# Reading side-chain changes in a nanobody against CutA

A lone phenylalanine sits among lysines on a mostly helical face of the cation tolerance protein CutA, the target of this nanobody. The site thus offers both an aromatic ring and plenty of positive charge. Every structure and outcome below is computed, not measured.

Target sequence: MIFVYIVCKNKAEAKKIGLFLIKKRLAVCCNIFPIDSIYWWRKKIVKSKETVLIVKTLKNDFKKIEKEAKKLHSYKAPCILEIPIKRVNLEYLNWLRQELSK

Starting nanobody sequence: DVQLVESGGGLVQPGGSLRLSCAASGFTESTYELGWFRQAPGKEREFIGGIFLFFNEAYYAVSVKGRFTISRDNSKNTLYLQMNSLRPEDTAVYYCAAEVVIDDDDIEENYYWGQGTLVTVSS

Co-folded model of the target and the binder:
Amino acid sequence: MIFVYIVCKNKAEAKKIGLFLIKKRLAVCCNIFPIDSIYWWRKKIVKSKETVLIVKTLKNDFKKIEKEAKKLHSYKAPCILEIPIKRVNLEYLNWLRQELSK
Amino acid sequence: DVQLVESGGGLVQPGGSLRLSCAASGFTESTYELGWFRQAPGKEREFIGGIFLFFNEAYYAVSVKGRFTISRDNSKNTLYLQMNSLRPEDTAVYYCAAEVVIDDDDIEENYYWGQGTLVTVSS
């Protein structure tokens, strides 16, 4: 399994993307939490409040999720990245596989 | 405020077809999805399927997949439910609903509901 880590401008955007991916059976579960972001932008350090969306899905679905998330995302160059999961408890993995096959 | 009015319910024989309509108005940028639910007597309200407003893309519950089709008028003011191969267990009050997604800490579903239209599938 993998996490897809998506940085969104706010909770509404994270909810919209997360709900879409779950309702389309591209993901099983999402976690949403607020963050403080600090980064270089146009030669200065910028600080902003953003929201992280973590999408839980299978190894081979990253490109599908990236494509669909970009359609909904307000940023021109959104942060969308894969985090490979080395180990997961069997019960959770079985549940995830079962829900994605529906 | 979102307003929804269903129509097209009635009596139909098993194996028959029926098309429901939902006149919808009052959408905002927070309006995420239009959908169909149904509630049989003594049972919980059941999701049937919906259409995402931002892509005009439909999806369905497993119980009705392949038999029911959701579509939307070009004006985007009317939602349709085409029901084919109807069965007695499809007998229910059918509701049109709009889901909104807002920037808050509440994760509860936010729905606007129509008043419903009765569909009876009987010999």

Numbering is sequential along each chain and follows no antibody scheme. The target's phenylalanine is Phe20, and the binder's first two recognition loops, CDR1 and CDR2, gather around it. The acidic CDR3 reaches toward target Lys11 and Lys15. Each trial changes one binder residue in the parent sequence, meaning the best design so far.

## Trial 1: Tyr59Ile

The Tyr59Ile change is predicted to hurt binding. Tyr59, in CDR2, rests against target Lys23, and a flat ring suits the hydrocarbon stem of a lysine. The shorter, branched isoleucine may not reach it, but the variant cannot be placed reliably, so its contacts are unknown. Tyr59 stays.

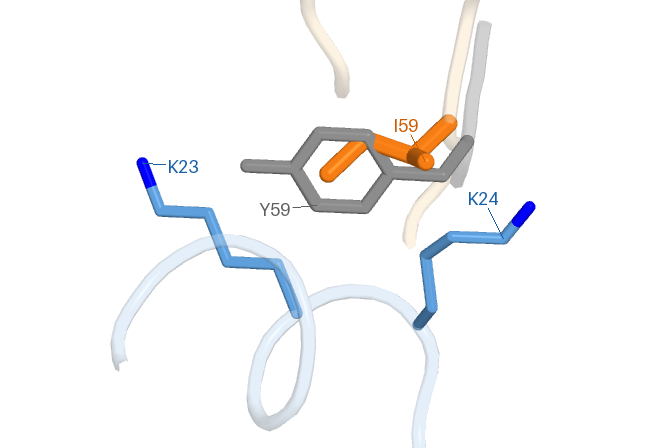
Tyr59Ile beside target Lys23 and Lys24, with the old side chain in gray, the new one in orange and target residues in blue. Dashes in these pictures mark polar contacts in a single prediction; the text goes by what most predictions agree on, which may be fewer bonds.

## Trial 2: Phe54Lys

The predicted affinity of the Phe54Lys variant, set against the parent sequence, comes out even. Phe54, in CDR2, lies against target Phe20 and Leu72. Lysine gives up that packing and hydrogen-bonds to the backbone of target Lys71, while binder Tyr59 gains a hydrogen bond to target Lys23. The polar gains may offset the nonpolar loss. The change is not kept.

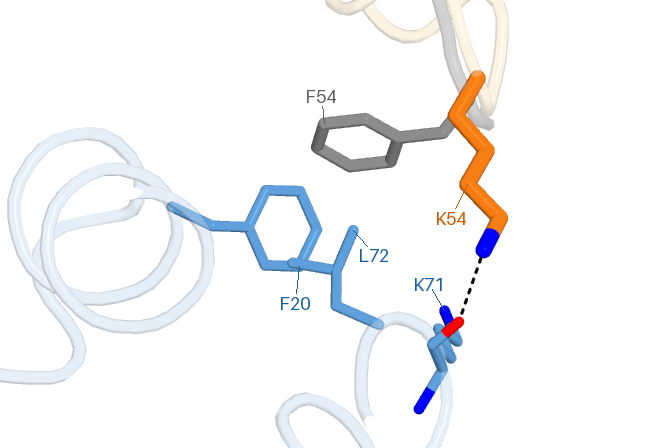
Phe54Lys with target Phe20, Lys71 and Leu72.

## Trial 3: Tyr32Phe

For Tyr32Phe, the computed call is no difference. Tyr32, in CDR1, contacts target Lys16 and Leu19 and hydrogen-bonds to the backbone of Lys16 and Phe20. Phenylalanine, lacking the hydroxyl, trades those bonds for packing against Phe20. Elsewhere, binder Glu29 and Asp103 gain hydrogen bonds to the target, while binder Phe52 leaves target Lys24. These shifts seem to cancel, and the parent sequence stands.

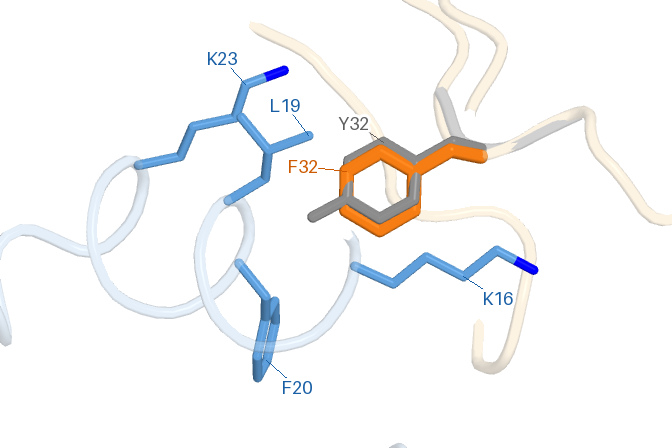
Tyr32Phe with target Lys16, Leu19, Phe20 and Lys23.

## Trial 4: Phe55Val

The predicted verdict on Phe55Val is that it stabilizes binding. Phe55, in CDR2, touches target Phe20, Lys71 and Leu72, and valine keeps Phe20 and Lys71. Nearby, binder Glu57 gains a salt bridge to Lys71, though it also approaches the like charge of target Glu68. The smaller side chain may let the loop settle where that bridge can form. Val55 is carried forward.

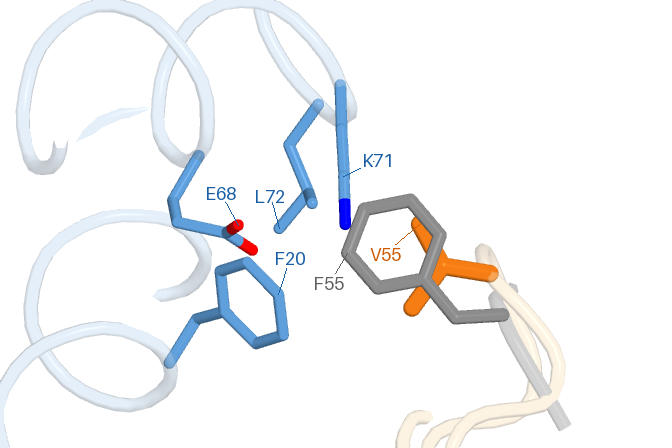
Phe55Val with target Phe20, Glu68, Lys71 and Leu72.

## Trial 5: Glu29Leu

Frankly, the Glu29Leu mutant looks like a large step backward in the prediction. Glu29, in CDR1, only grazes target Lys16, and the leucine variant has no trustworthy placement. The contacts do not explain so large a loss, although removing a negative charge near this lysine-rich face could contribute. Glu29 stays.

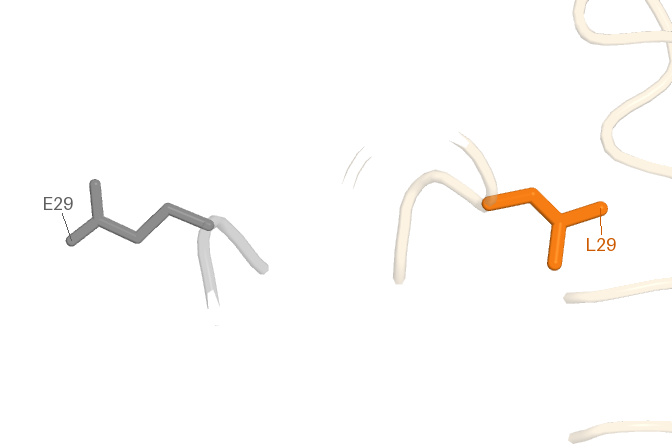
Glu29Leu laid onto the pose of the parent sequence, with no target residue close enough to draw.

## Trial 6: Phe54Lys with Val55 in place

Relative to the parent sequence, Phe54Lys makes the modelled interaction with the target stronger. With Val55 beside it, Phe54 contacts only target Leu72, and lysine preserves that contact. Unlike in trial 2, there is no packing against target Phe20 to surrender, which may make the swap cheaper. No new contact accounts for the gain, however. Lys54 joins Val55 in the parent sequence.

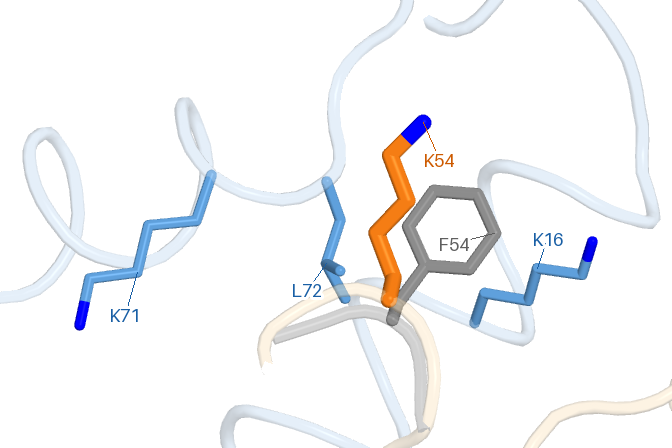
Phe54Lys with target Lys16, Lys71 and Leu72.

## Trial 7: Asp103Met

The Asp103Met change is expected to hurt binding badly. Asp103, in CDR3, fits against target Asn10 and Ala12 and hydrogen-bonds to the backbone of Lys11. A helix begins here, and aspartate is well suited to the free backbone NH groups at such a spot. Methionine keeps only the Ala12 contact, and binder Asp104 loses its salt bridge to target Lys15, suggesting that Asp103 also positions its neighbor. The change is dropped.

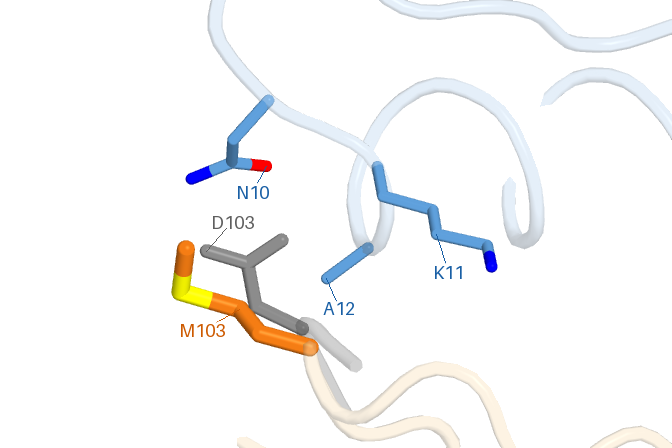
Asp103Met with target Asn10, Lys11 and Ala12.

## Trial 8: Ile102Pro

In computed affinity, the Ile102Pro variant comes out behind the parent sequence. Ile102, in CDR3, hydrogen-bonds through its backbone to target Lys15, whereas proline merely brushes Ala12 and Lys15. Binder Asp103 loses its hold on target Asn10 and Lys11, and binder Asp104 loses its salt bridge. Proline restricts backbone angles and probably bends this stretch out of shape. Ile102 stays.

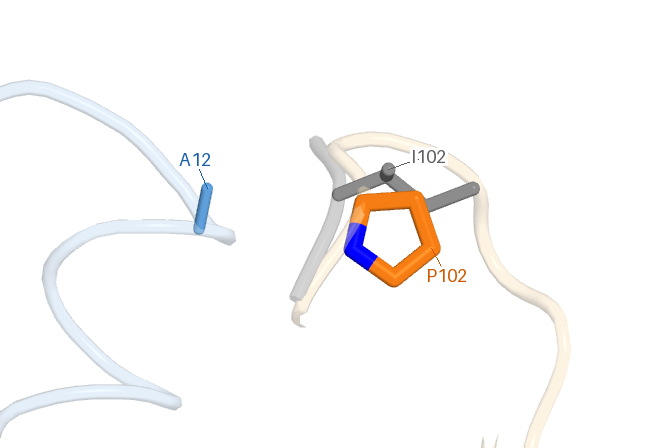
Ile102Pro with target Ala12.

## Trial 9: Phe52Thr

For Phe52Thr, the predicted call is far worse. The CDR2 ring spans target Phe20 and Lys23, but threonine reaches only Phe20. Binder Val55 picks up target Leu72, apparently too little to compensate. The position seems to need a broad side chain that also covers the lysine stem, and Phe52 is retained.

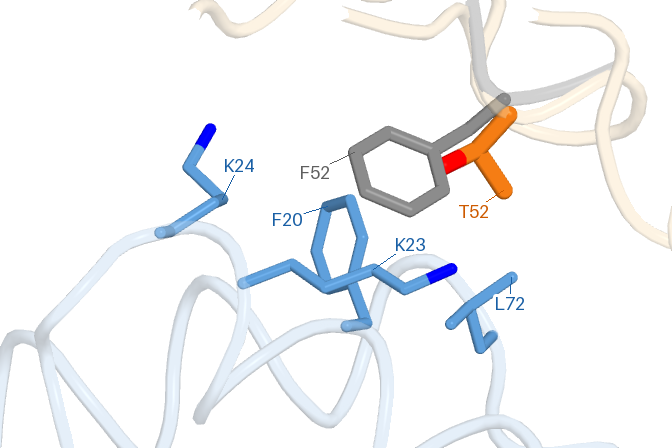
Phe52Thr with target Phe20, Lys23, Lys24 and Leu72.

## Trial 10: Asp103Ser

The computed verdict on Asp103Ser is that it destabilizes binding. Serine touches target Ala12 and hydrogen-bonds to its backbone, but lacks aspartate's contacts with Asn10 and Lys11. Binder Asp104 also loses its backbone hydrogen bond to target Lys15. A small polar group appears to do part of aspartate's job, which would explain a milder loss than with methionine. Asp103 stays.

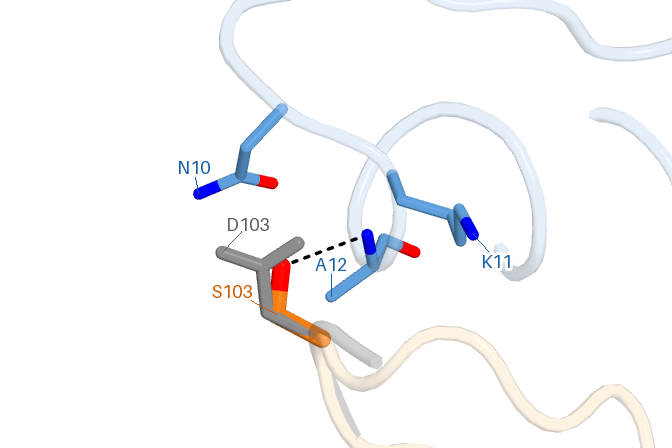
Asp103Ser with target Asn10, Lys11 and Ala12.

## Trial 11: Asp104Phe

The Asp104Phe mutant looks like a major setback for predicted binding. Asp104, in CDR3, holds target Lys15 with both a salt bridge and a backbone hydrogen bond. Phenylalanine only skims target Lys11 and Lys15, and binder Asp106 loses its own backbone bond to Lys15. An uncharged ring presumably disrupts the cluster of oxygens around the lysine's tip. The parent sequence is unchanged.

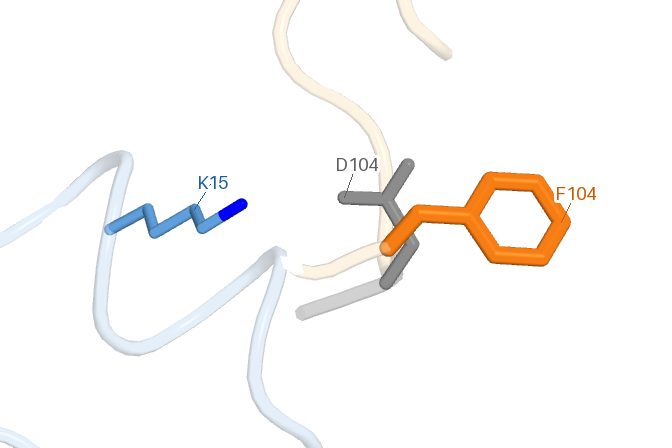
Asp104Phe with target Lys15.

## Trial 12: Val101Phe

Relative to the parent sequence, Val101Phe makes the predicted interaction far weaker. Val101, in CDR3, nestles among target Ala12, Lys15 and Lys16. Phenylalanine reaches Leu19 but leaves Ala12. Binder Glu29 and Ile102 lose backbone hydrogen bonds to the target, and binder Asp103 parts from target Asn10. The ring is probably too bulky to let these neighbors sit close. Val101 stays.

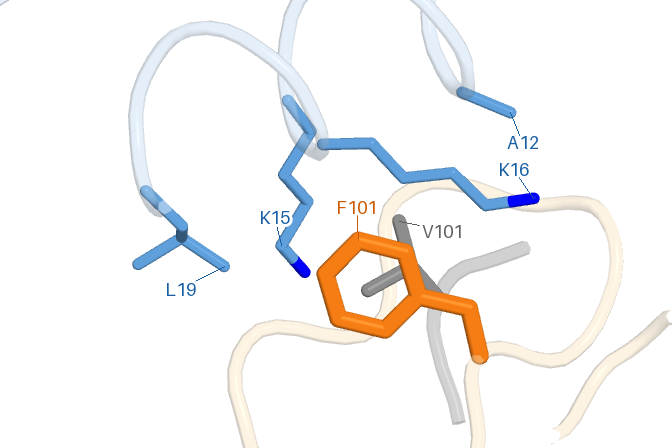
Val101Phe with target Ala12, Lys15, Lys16 and Leu19.

## Trial 13: Tyr32Ser

The Tyr32Ser change hurts modelled binding. Serine still touches target Lys16, but loses Leu19 and tyrosine's hydrogen bonds to the target backbone. Binder Glu33 gains packing with target Lys23, and binder Lys54 bonds to the backbone of target Leu72. These additions seem not to replace the surface that a ring covers. Serine is not kept.

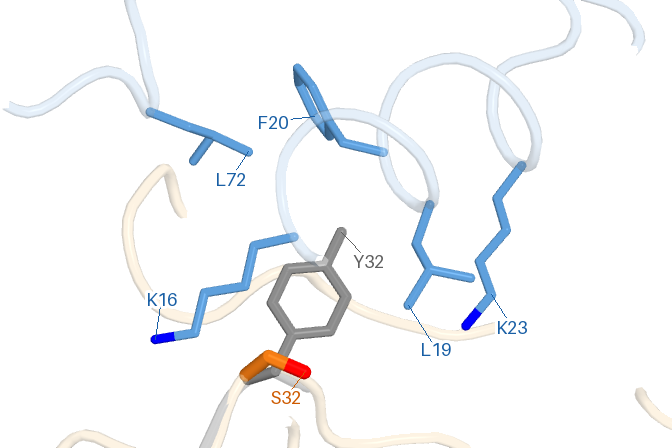
Tyr32Ser with target Lys16, Leu19, Phe20, Lys23 and Leu72.

## Trial 14: Tyr32Phe with Lys54 and Val55 in place

The predicted affinity of the Tyr32Phe variant, set against the parent sequence, comes out ahead. The ring keeps target Lys16 and Leu19, and again exchanges hydrogen bonds to the backbone for packing against Phe20. A wholly nonpolar ring plausibly suits this patch. Yet the same exchange is neutral in trial 3, so the benefit seems to depend on the altered CDR2 in a way these contacts do not reveal. Phe32 is carried forward.

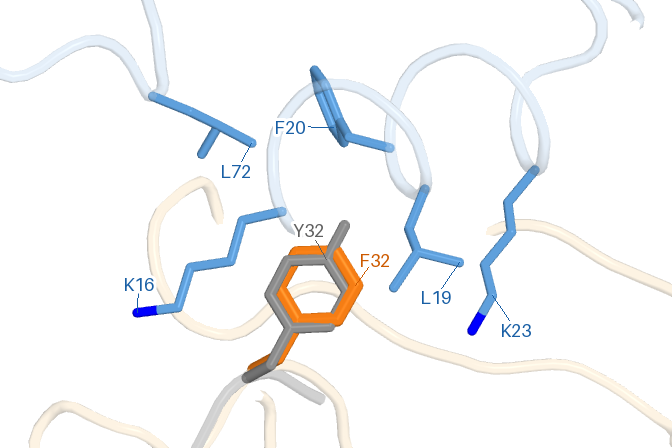
Tyr32Phe with target Lys16, Leu19, Phe20, Lys23 and Leu72.

## Trial 15: Ile102Tyr

For Ile102Tyr, the modelled call is about the same. Tyrosine preserves the backbone hydrogen bond to target Lys15 that proline loses, suggesting that the main chain matters most here. Binder Asp104 and Asp106 do lose their bonds to Lys15, and why this costs so little is unclear. The parent sequence keeps Ile102.

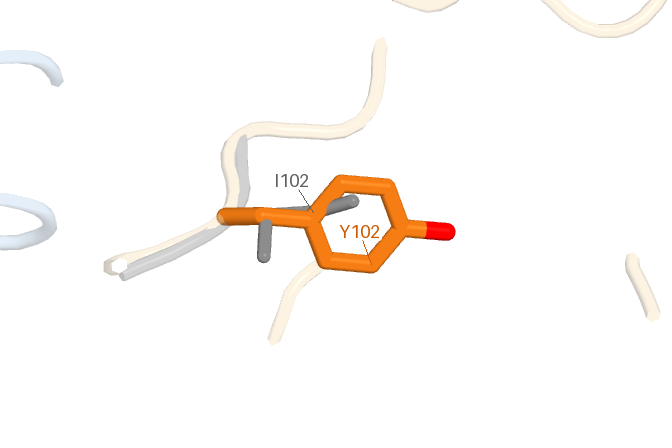
Ile102Tyr, with no target residue near enough to draw.

## Trial 16: Asp103Tyr

The predicted verdict on Asp103Tyr is that it strongly destabilizes binding. In this parent sequence, Asp103 touches target Asn10 and Ala12 and bonds to the backbone of Lys11 and Ala12. Tyrosine retains only the Ala12 packing. Binder Asp104 releases target Lys15, and binder Asp105 swaps its salt bridge with target Lys11 for a backbone bond to Lys15. As with methionine and serine, losing the short acidic side chain appears to unsettle the loop. Asp103 stays.

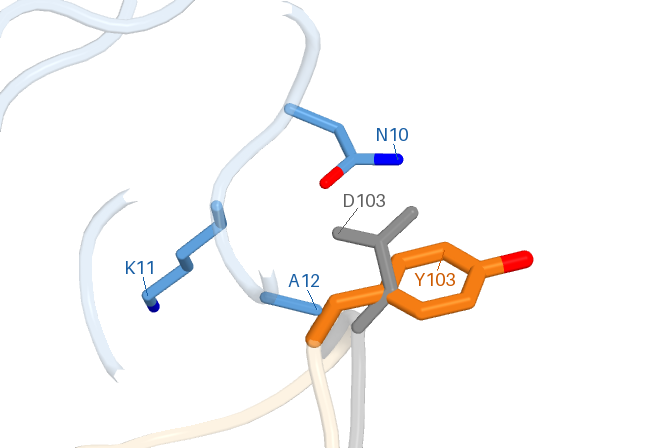
Asp103Tyr with target Asn10, Lys11 and Ala12.

## Trial 17: Val101Ile

Honestly, the Val101Ile mutant looks like a wash in the prediction. Isoleucine keeps valine's contacts with target Ala12, Lys15 and Lys16 and adds Leu19. There seems to be room for an extra carbon, though not for a ring, and reaching Leu19 brings no evident benefit. Val101 is retained.

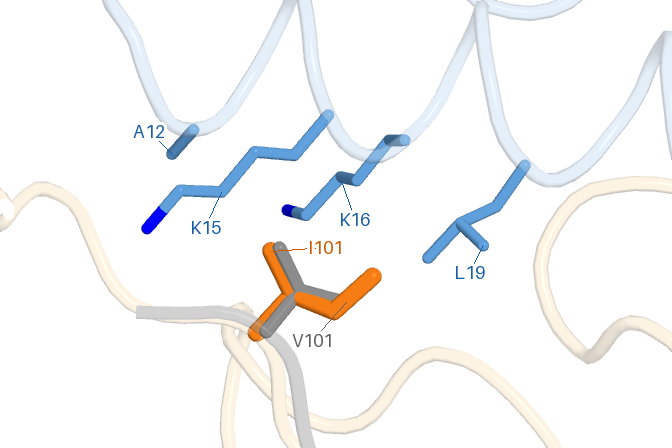
Val101Ile with target Ala12, Lys15, Lys16 and Leu19.

## The resulting design

The best design overall combines Tyr32Phe, Phe54Lys and Phe55Val. It is predicted to bind far better than the starting nanobody, with moderate confidence in the modelled interface.

Final sequence: DVQLVESGGGLVQPGGSLRLSCAASGFTESTFELGWFRQAPGKEREFIGGIFLKVNEAYYAVSVKGRFTISRDNSKNTLYLQMNSLRPEDTAVYYCAAEVVIDDDDIEENYYWGQGTLVTVSS

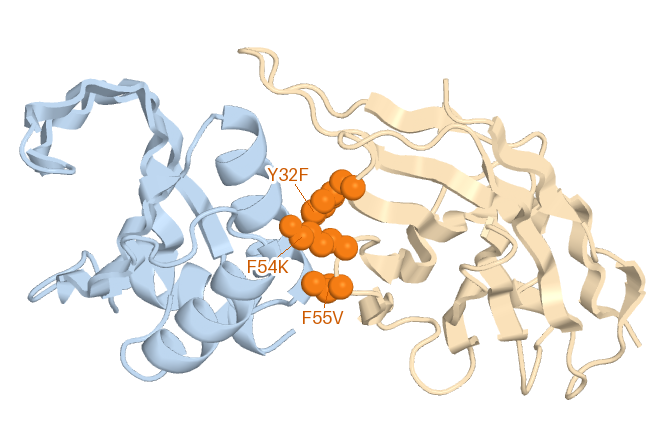
The whole final complex, with the target in pale blue, the binder in pale orange and binder Phe32, Lys54 and Val55 as orange spheres.

## What CutA wants from a binder

Around target Leu19, Phe20 and the stem of Lys23, the predictions favor aromatic rings at binder positions 32, 52 and 59. The smaller replacements tried there all fare worse. Toward target Lys71 and Leu72, they favor a compact valine at 55 and, alongside it, lysine at 54. With both present, phenylalanine is preferred to tyrosine at 32, so a neutral change can be worth retesting once its surroundings differ.

For the target's lysines, the predictions favor acidic partners. Binder Glu33, Glu57, Glu99 and Asp105 form salt bridges, though none is varied here. The direct evidence supports binder Asp104 against target Lys15, Asp103 at the start of the target helix and, for less clear reasons, Glu29. CDR3 also does best with a modest branched side chain at 101 and a backbone at 102 that can bond to target Lys15. The changes predicted to be worth avoiding are a bulky ring at 101, proline at 102, and uncharged replacements for the acids at 29, 103 and 104.